# Shaping an antibody against 8-oxo-dGTP diphosphatase

The binder covers a mostly helical surface of 8-oxo-dGTP diphosphatase from Prolixibacteraceae, where tryptophans and aliphatic side chains lie among charged ones, with a short stretch of strand alongside. It is an antibody Fv with a heavy chain (HC) and a light chain (LC). Every structure here is computed, and every gain, loss or tie is an estimate rather than a measurement.

Target sequence: MIKVTCALIVQNGKILLAQRGKHPHHPYQWEFPGGKLKPGETEQQCIQREIEEELELQVEVREKLQPAVFDYGFKQIQLIPFLCYIRGGKLKLTEHIAYDWLDWGKVSALDISEADRLLLADESNWRLIKKHLGER

Starting design: VH: EVQLQQSGGELAKPGASVKMSCKSSGYSFTSYPIHWAKQAAGAGLEWIGYISMDFLIPAYNAAFKGKATLAADKSSSTAYMAAAALTSEDSAVYYCARVDSPESVYWGQGTTLTVSS VL: DVLMTQAPLTLPVSLGDQASISCRSSQALVTSNGDIYLEWYLQKPGQSPALLIYKVSNRASGVPDRFSGSGSGTDFTLKISRVEAEDLGVYYCFQSNYNPYTFGGGTKLEIK

Predicted complex (target, then binder):
């Protein structure tokens, strides 16, 4: 099972998604940015590193959400989601081709991975995501 | 006002299947889960599972996996529960509940299922 | 599975009495952010359940202030400061911290 972290970055009642570029697998699909865990790295270190590399942002982890396990048949992925706030940096795409800040209700209309759909459909995750999106 | 209208009572023979519905009306977003619960006569409540109306993905109490199947039609704001291989132990009132937030939970009126012996 | 144990099973009271119903979970109810998804429902005769209390101690909209909830860890309590005739029915605690979500066995409030 491959461990992959991802960040659900929230700001001003919206959630950030980024669009993949041309890729052998899942080209142009929208995703929560993140990446594979490296040896010796904690999960939180992983997501903070990946977000800085991919978006040039420093994020604060607010919640660890329930992981999703997705079986692609040829491999299993454990997607480990973190709900994050931006604490520094200026958003700059380094490998994704687009980004968008979306209201929650619009996320399900995007072409996102099945693993991301599973994590968003989990009610415990939904509760925390809605809490942070609705807070003022 | 949010209202949940459940389908009418069912009488079934052992071994049969049934499908019941739960239609949400009023202020209607599809960004809420619909839960299902069972209450046998003279008994307490038992949670069956929920379905995400956004993603149409169910989650189950393991005790009901294989017995119950949850589905939904997003365009009609209707959730469904099917139950198969019925026995007299499946005789109960089945409730649906819509959860908009921790403080906002709305229940349907219940569907009575009677499985004859 | 988290077992939710309610006591008493039947609670006879006179109108105006204080009533107290306990609910004990077989394991502590916690989330990573400290929220406890412990609810109280009232099912009046012939009706569907209705939410009274959410997240341990918060009254749902329209619920009179004579209802209060408290507790933490494994021990939770619902109190009714002055019982009225409209309070008759079966009270259920419910946890939704852990799958499967579970109800307590119920407490029937009866007027003597």
């Amino acid at each position: 099972m491959i461990k992959v972290t991802c960040a659900l970055i929230v700001q001003n009642g919206k959630i950030l998604l980024a669009q993949r570029g041309k890729h052998p697998h899942h080209p142009y699909q929208w995703e929560f940015p993140g990446g594979k865990l490296k040896p010796g790295e904690t999960e939180q270190q992983c997501i903070q590193r990946e977000i800085e590399e991919e978006l040039e942002l420093q994020v604060e982890v607010r919640e660890k959400l329930q992981p999703a396990v997705f079986d692609y048949g040829f491999k299993q992925i454990q997607l480990i989601p973190f709900l994050c706030y931006i604490r520094g940096g200026k958003l700059k795409l380094t490998e994704h081709i687009a980004y968008d800040w979306l209201d929650w209700g619009k996320v399900s209309a995007l072409d996102i991975s099945e693993a991301d759909r599973l994590l968003l459909a989990d009610e415990s995750n939904w509760r925390l995501i809605k809490k942070h999106l609705g807070e003022r | 006002e949010v209202q949940l209208q459940q389908s009418g009572g069912e009488l079934a023979k052992p071994g049969a299947s049934v499908k019941m519905s739960c239609k949400s009306s009023g202020y209607s977003f599809t960004s809420y889960p619909i839960h299902w619960a069972k209450q046998a006569a003279g008994a307490g409540l038992e949670w069956i599972g929920y379905i995400s109306m956004d993603f149409l993905i169910p989650a189950y109490n393991a005790a009901f996996k294989g017995k119950a199947t949850l589905a939904a039609d997003k365009s009609s704001s209707t959730a469904y529960m099917a139950a198969a291989a019925l026995t007299s132990e499946d005789s109960a009132v089945y409730y649906c509940a819509r959860v908009d937030s921790p403080e906002s939970v709305y229940w349907g009126q219940g569907t009575t299922l009677t499985v004859s012996s | 599975d988290v077992l939710m144990t309610q006591a008493p099973l039947t609670l006879p009271v006179s109108l105006g009495d204080q009533a107290s119903i306990s609910c004990r979970s077989s394991q502590a109810l916690v989330t990573s952010n400290g929220d406890i998804y412990l609810e109280w429902y009232l099912q009046k005769p012939g009706q569907s359940p209705a939410l009274l209390i959410y997240k341990v101690s918060n009254r749902a909209s329209g619920v009179p202030d004579r209802f209060s909830g408290s507790g933490s860890g494994t021990d939770f309590t619902l109190k009714i400061s002055r019982v009225e005739a409209e309070d008759l029915g079966v009270y259920y605690c419910f946890q939704s911290n852990y799958n499967p979500y579970t109800f307590g066995g119920g407490t029937k409030l009866e007027i003597k």

Numbering runs sequentially along each chain, not by an antibody scheme. Binder residues carry HC or LC, and all others belong to the target. Each mutant is made from and compared with the working design, the best so far.

## Around target E123

Does LC Y101->S improve recognition of the target?

Prediction: No, recognition worsens greatly. This CDR-L3 tyrosine hydrogen-bonds to target E123, whereas serine makes no lasting contact, probably because it is too short. HC V99 and HC D100 also lose contacts with W126 and K130, respectively. The tyrosine stays.

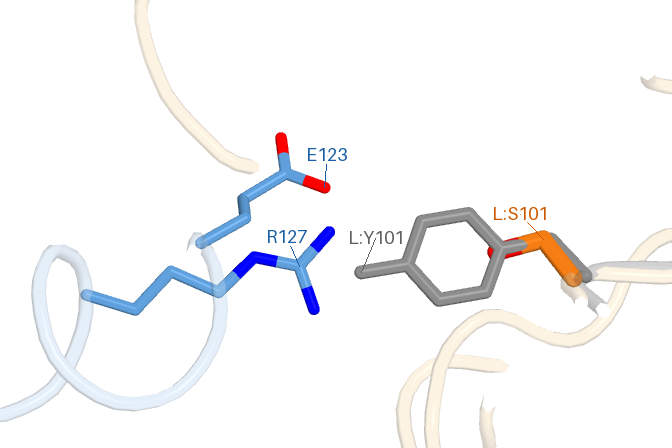
LC Y101->S is shown near target E123 and R127, with the old side chain gray, the new one orange and target residues blue. In every panel, a dashed line is a polar contact in that particular model; only those that persist from model to model count as bonds in the text.

What happens to binding when HC H35->R is introduced?

Prediction: Binding increases. In CDR-H1, histidine's hydrogen bond to target E123 becomes a salt bridge, and LC Y101 now also rests against that glutamate. The charge pairing seems to outweigh both the nearby positive charge of R127 and a lost hydrogen bond from the HC D100 backbone to K130. This mutant becomes the working design.

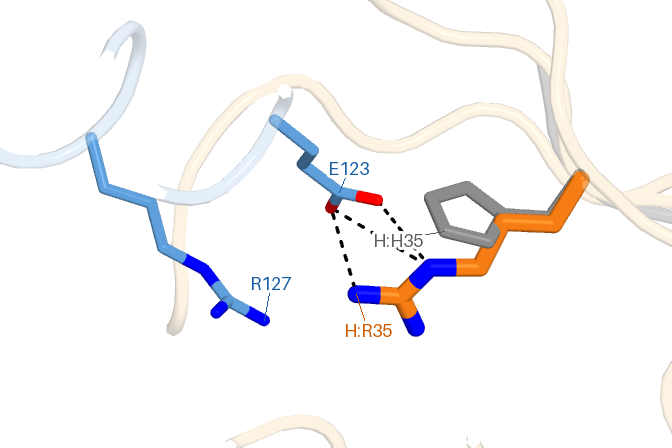
HC H35->R is shown with target E123 and R127.

## Beside target W104 and W126

Would the HC V99->L mutant bind more weakly than the working design, or more strongly?

Prediction: Probably neither; they are roughly equal. This CDR-H3 valine lies against target W126. Leucine keeps that contact and reaches E123 too, with no evident benefit, so valine remains.

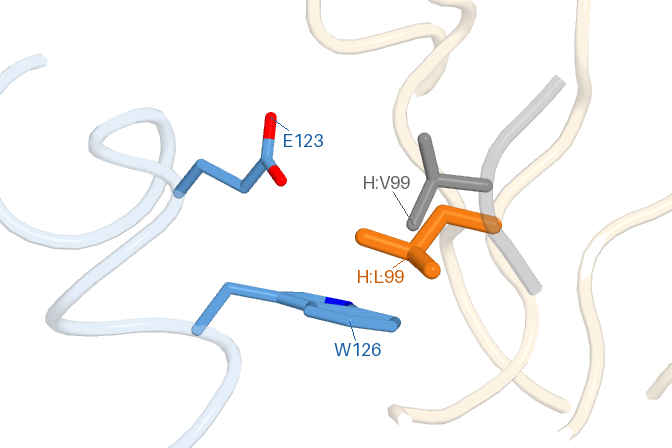
HC V99->L is shown with target E123 and W126.

Might the HC D54->I mutant bind more poorly?

Prediction: No, binding should be similar. The CDR-H2 aspartate hydrogen-bonds to target W104, while isoleucine nestles against W104 and V107. Nonpolar contact may make up for the lost bond. The swap is not kept.

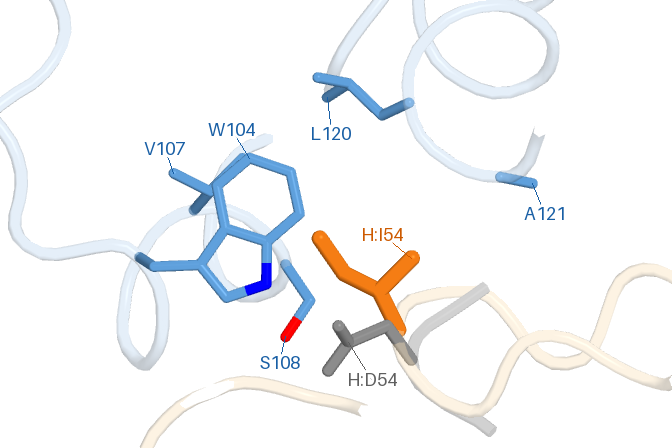
HC D54->I is shown with target W104, V107 and S108.

Does HC Y32->T make the binder stickier?

Prediction: No, it is about equally sticky. Either side chain at this CDR-H1 position only grazes target W126, which may be why removing the ring matters little. The working design is unchanged.

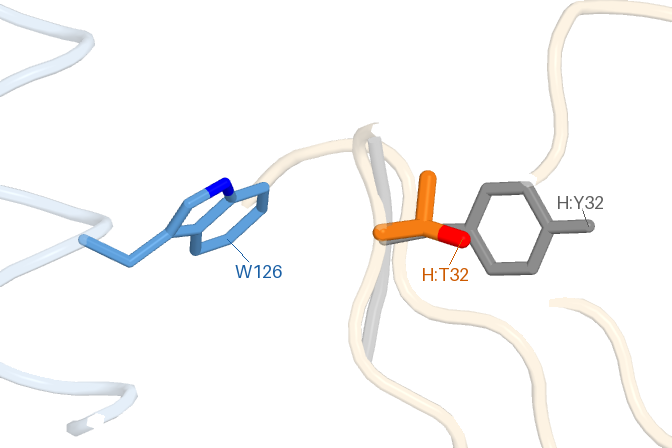
HC Y32->T is shown beside target W126.

## CDR-H2 along target R117 to E123

Is the HC S52->W mutant better, worse or a tie?

Prediction: Worse. Serine sits against target A121. Tryptophan hydrogen-bonds to that residue's backbone and spreads over D122, E123 and W126, but its neighbours' contacts change. HC P33 loses E123, HC D54 switches its hydrogen bond from W104 to S108, and framework residue HC K74 loses its bond to S108. The bulky ring apparently disturbs more than it adds, and serine stays.

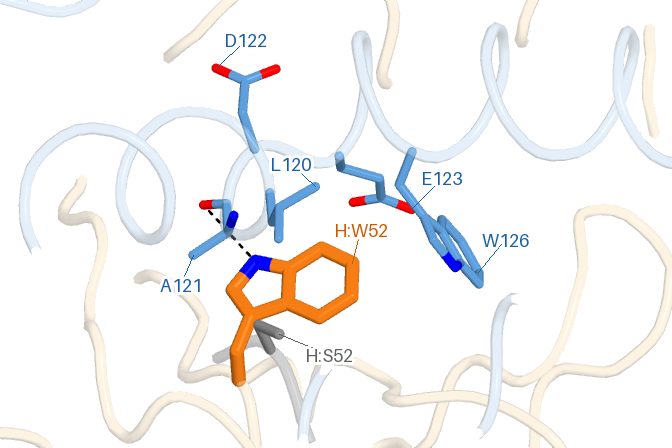
HC S52->W is shown with target A121, D122, E123 and W126.

Does HC Y50->F confer improved recognition?

Prediction: No, recognition worsens sharply. Tyrosine lies against target E123 and hydrogen-bonds to its backbone. Phenylalanine touches A121, D122 and E123 but lacks the hydroxyl, and the missing bond is a likely cause. HC S52 also loses A121, and HC F55 loses R117. The swap is dropped.

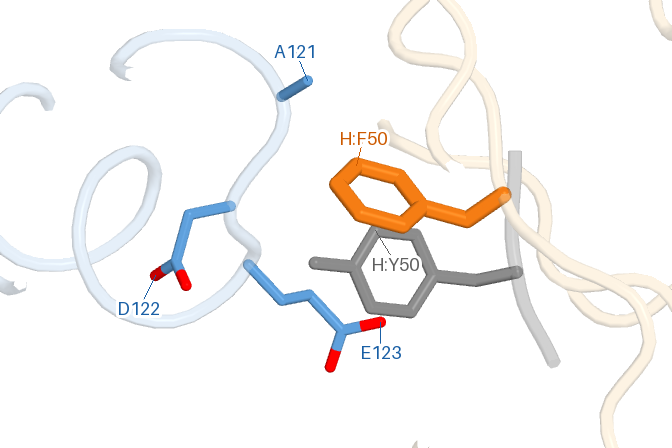
HC Y50->F is shown with target A121, D122 and E123.

What happens to binding with HC Y50->H?

Prediction: Binding decreases greatly. Histidine touches target D122 and E123, but its hydrogen bond goes to the backbone of A121. HC F55 and HC I57 also lose some contacts along the neighbouring helix. Both replacements forfeit the bond to the E123 backbone, suggesting that the placement of the hydroxyl matters. Tyrosine is retained.

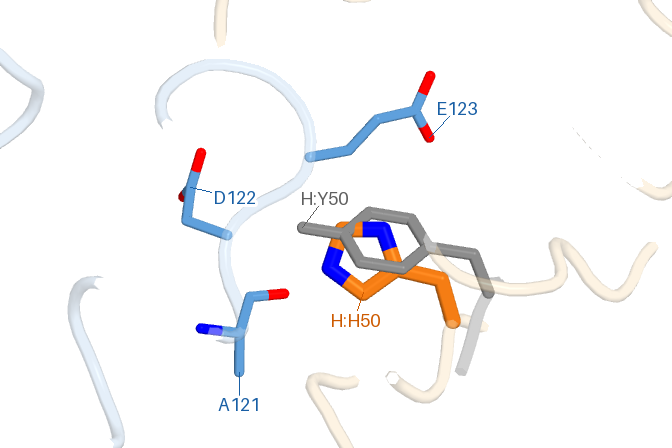
HC Y50->H is shown with target A121, D122 and E123.

Would the HC I57->W mutant bind more weakly or more strongly?

Prediction: Much more weakly, most likely. Isoleucine fits against target R117, L118 and A121. With tryptophan the binder shifts on the target: the new ring meets S108, I112 and R117, while HC S52 and HC F55 lose contact with A121. The ring may be too large for the original fit, and isoleucine stays.

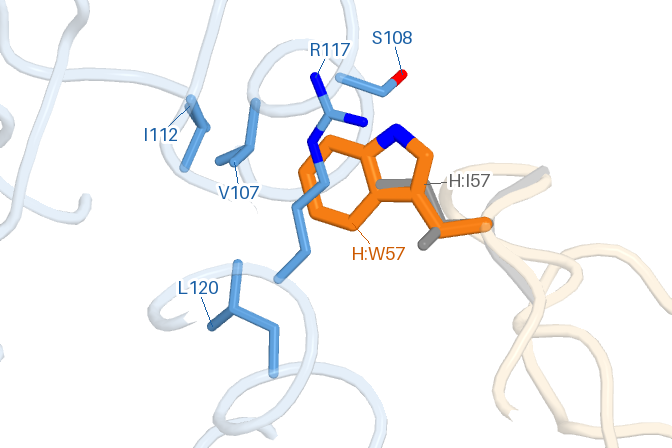
HC I57->W is shown near target S108, I112 and R117, with the old binder overlaid on the new pose.

## Heavy-chain loops facing the target tryptophans

Might the HC S31->W mutant be expected to bind more poorly?

Prediction: No, binding should be similar. In the working design, this CDR-H1 serine only brushes target W104, W126 and K130. Tryptophan hydrogen-bonds to W126 through its own backbone, so its ring seems to add little. Serine remains.

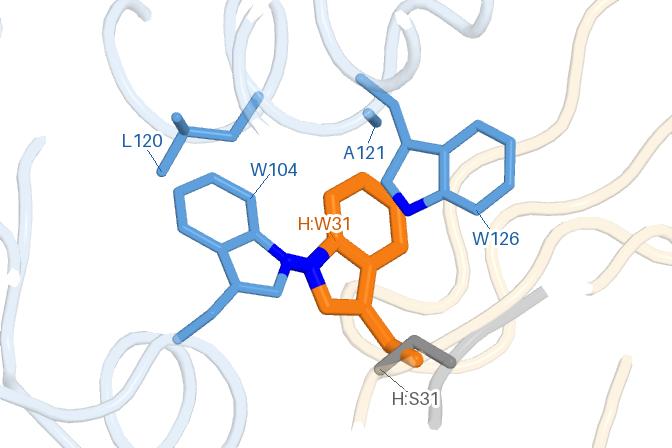
HC S31->W is shown with target W104, L120, A121 and W126.

Does HC D54->F make the binder stickier?

Prediction: No, it is less sticky. Phenylalanine trades the hydrogen bond to target W104 for contact with W104, V107 and S108, and HC K74 loses its bond to S108. Isoleucine gives up the W104 bond without a predicted penalty, so the ring's bulk or the lost S108 bond is the likelier cause. Aspartate stays.

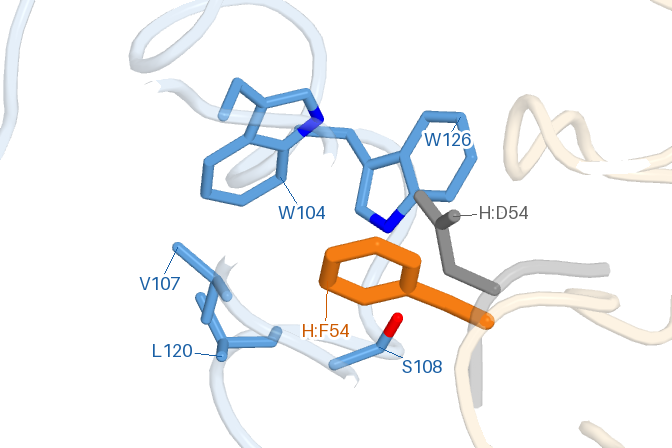
HC D54->F is shown with target W104, V107 and S108.

Which tag fits the HC S31->D mutant: better, worse or tie?

Prediction: Worse. Serine's glancing contacts give way to a hydrogen bond from the aspartate's backbone to target W126. Tryptophan makes the same bond and ties, so the contacts do not explain this decline. The swap is set aside.

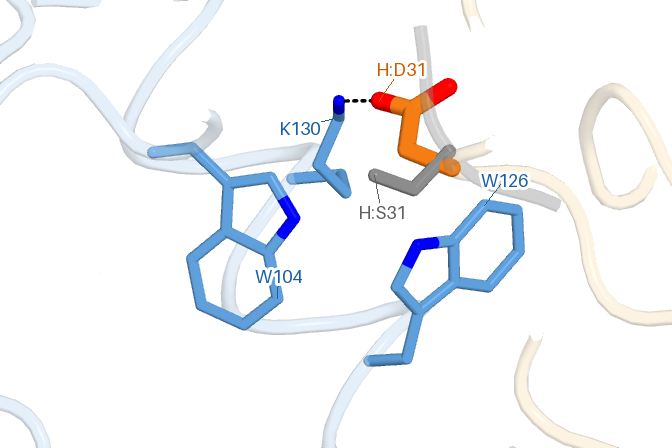
HC S31->D is shown with target W104, W126 and K130.

Does HC P33->F improve recognition of the target?

Prediction: Yes, recognition improves. This CDR-H1 proline rests against target E123 and W126. Phenylalanine keeps both and extends to A121 and D122, while HC S31 gains a hydrogen bond to W126. The ring plausibly fills available space without costing its neighbours their contacts. The swap joins HC H35->R in the working design.

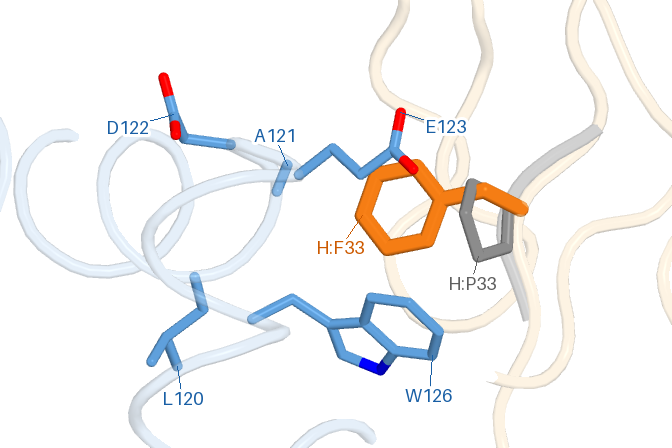
HC P33->F is shown with target A121, D122, E123 and W126.

What happens to binding when HC D100->E is introduced?

Prediction: Binding stays about the same. Both acidic side chains at this CDR-H3 position only skim target W126, and the extra length finds no new partner. Aspartate remains.

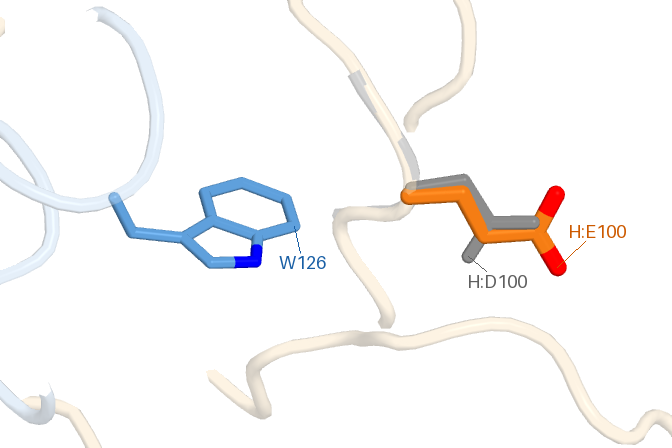
HC D100->E is shown beside target W126.

## The whole interface

The best design overall carries HC H35->R and HC P33->F. It is predicted to bind far better than the starting design, and its interface is modelled with confidence.

Final design: VH: EVQLQQSGGELAKPGASVKMSCKSSGYSFTSYFIRWAKQAAGAGLEWIGYISMDFLIPAYNAAFKGKATLAADKSSSTAYMAAAALTSEDSAVYYCARVDSPESVYWGQGTTLTVSS VL: DVLMTQAPLTLPVSLGDQASISCRSSQALVTSNGDIYLEWYLQKPGQSPALLIYKVSNRASGVPDRFSGSGSGTDFTLKISRVEAEDLGVYYCFQSNYNPYTFGGGTKLEIK

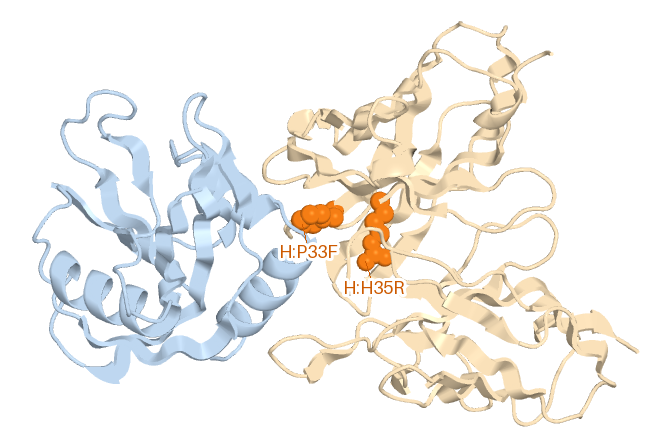
The final complex is shown with the target pale blue, the binder pale orange and the side chains that differ from the start as orange spheres.

The predictions favor a binder built around target E123. Arginine at HC 35 pairs with its charge, tyrosine at LC 101 hydrogen-bonds to its side chain, and tyrosine at HC 50 bonds to its backbone. Phenylalanine at HC 33 covers the surrounding patch, including A121 and W126. Along the adjacent helix, the models prefer a small serine at HC 52 and isoleucine at HC 57. HC F55 and the LC contacts with E63, R127 and K131 extend the interface, though no swap tests them.

The swaps tried at HC 32, 99 and 100 make little predicted difference. The predictions argue against replacing either tyrosine that bonds to E123, placing aspartate at HC 31, or adding aromatic bulk at HC 52, 54 or 57, even where the larger side chain touches more of the target.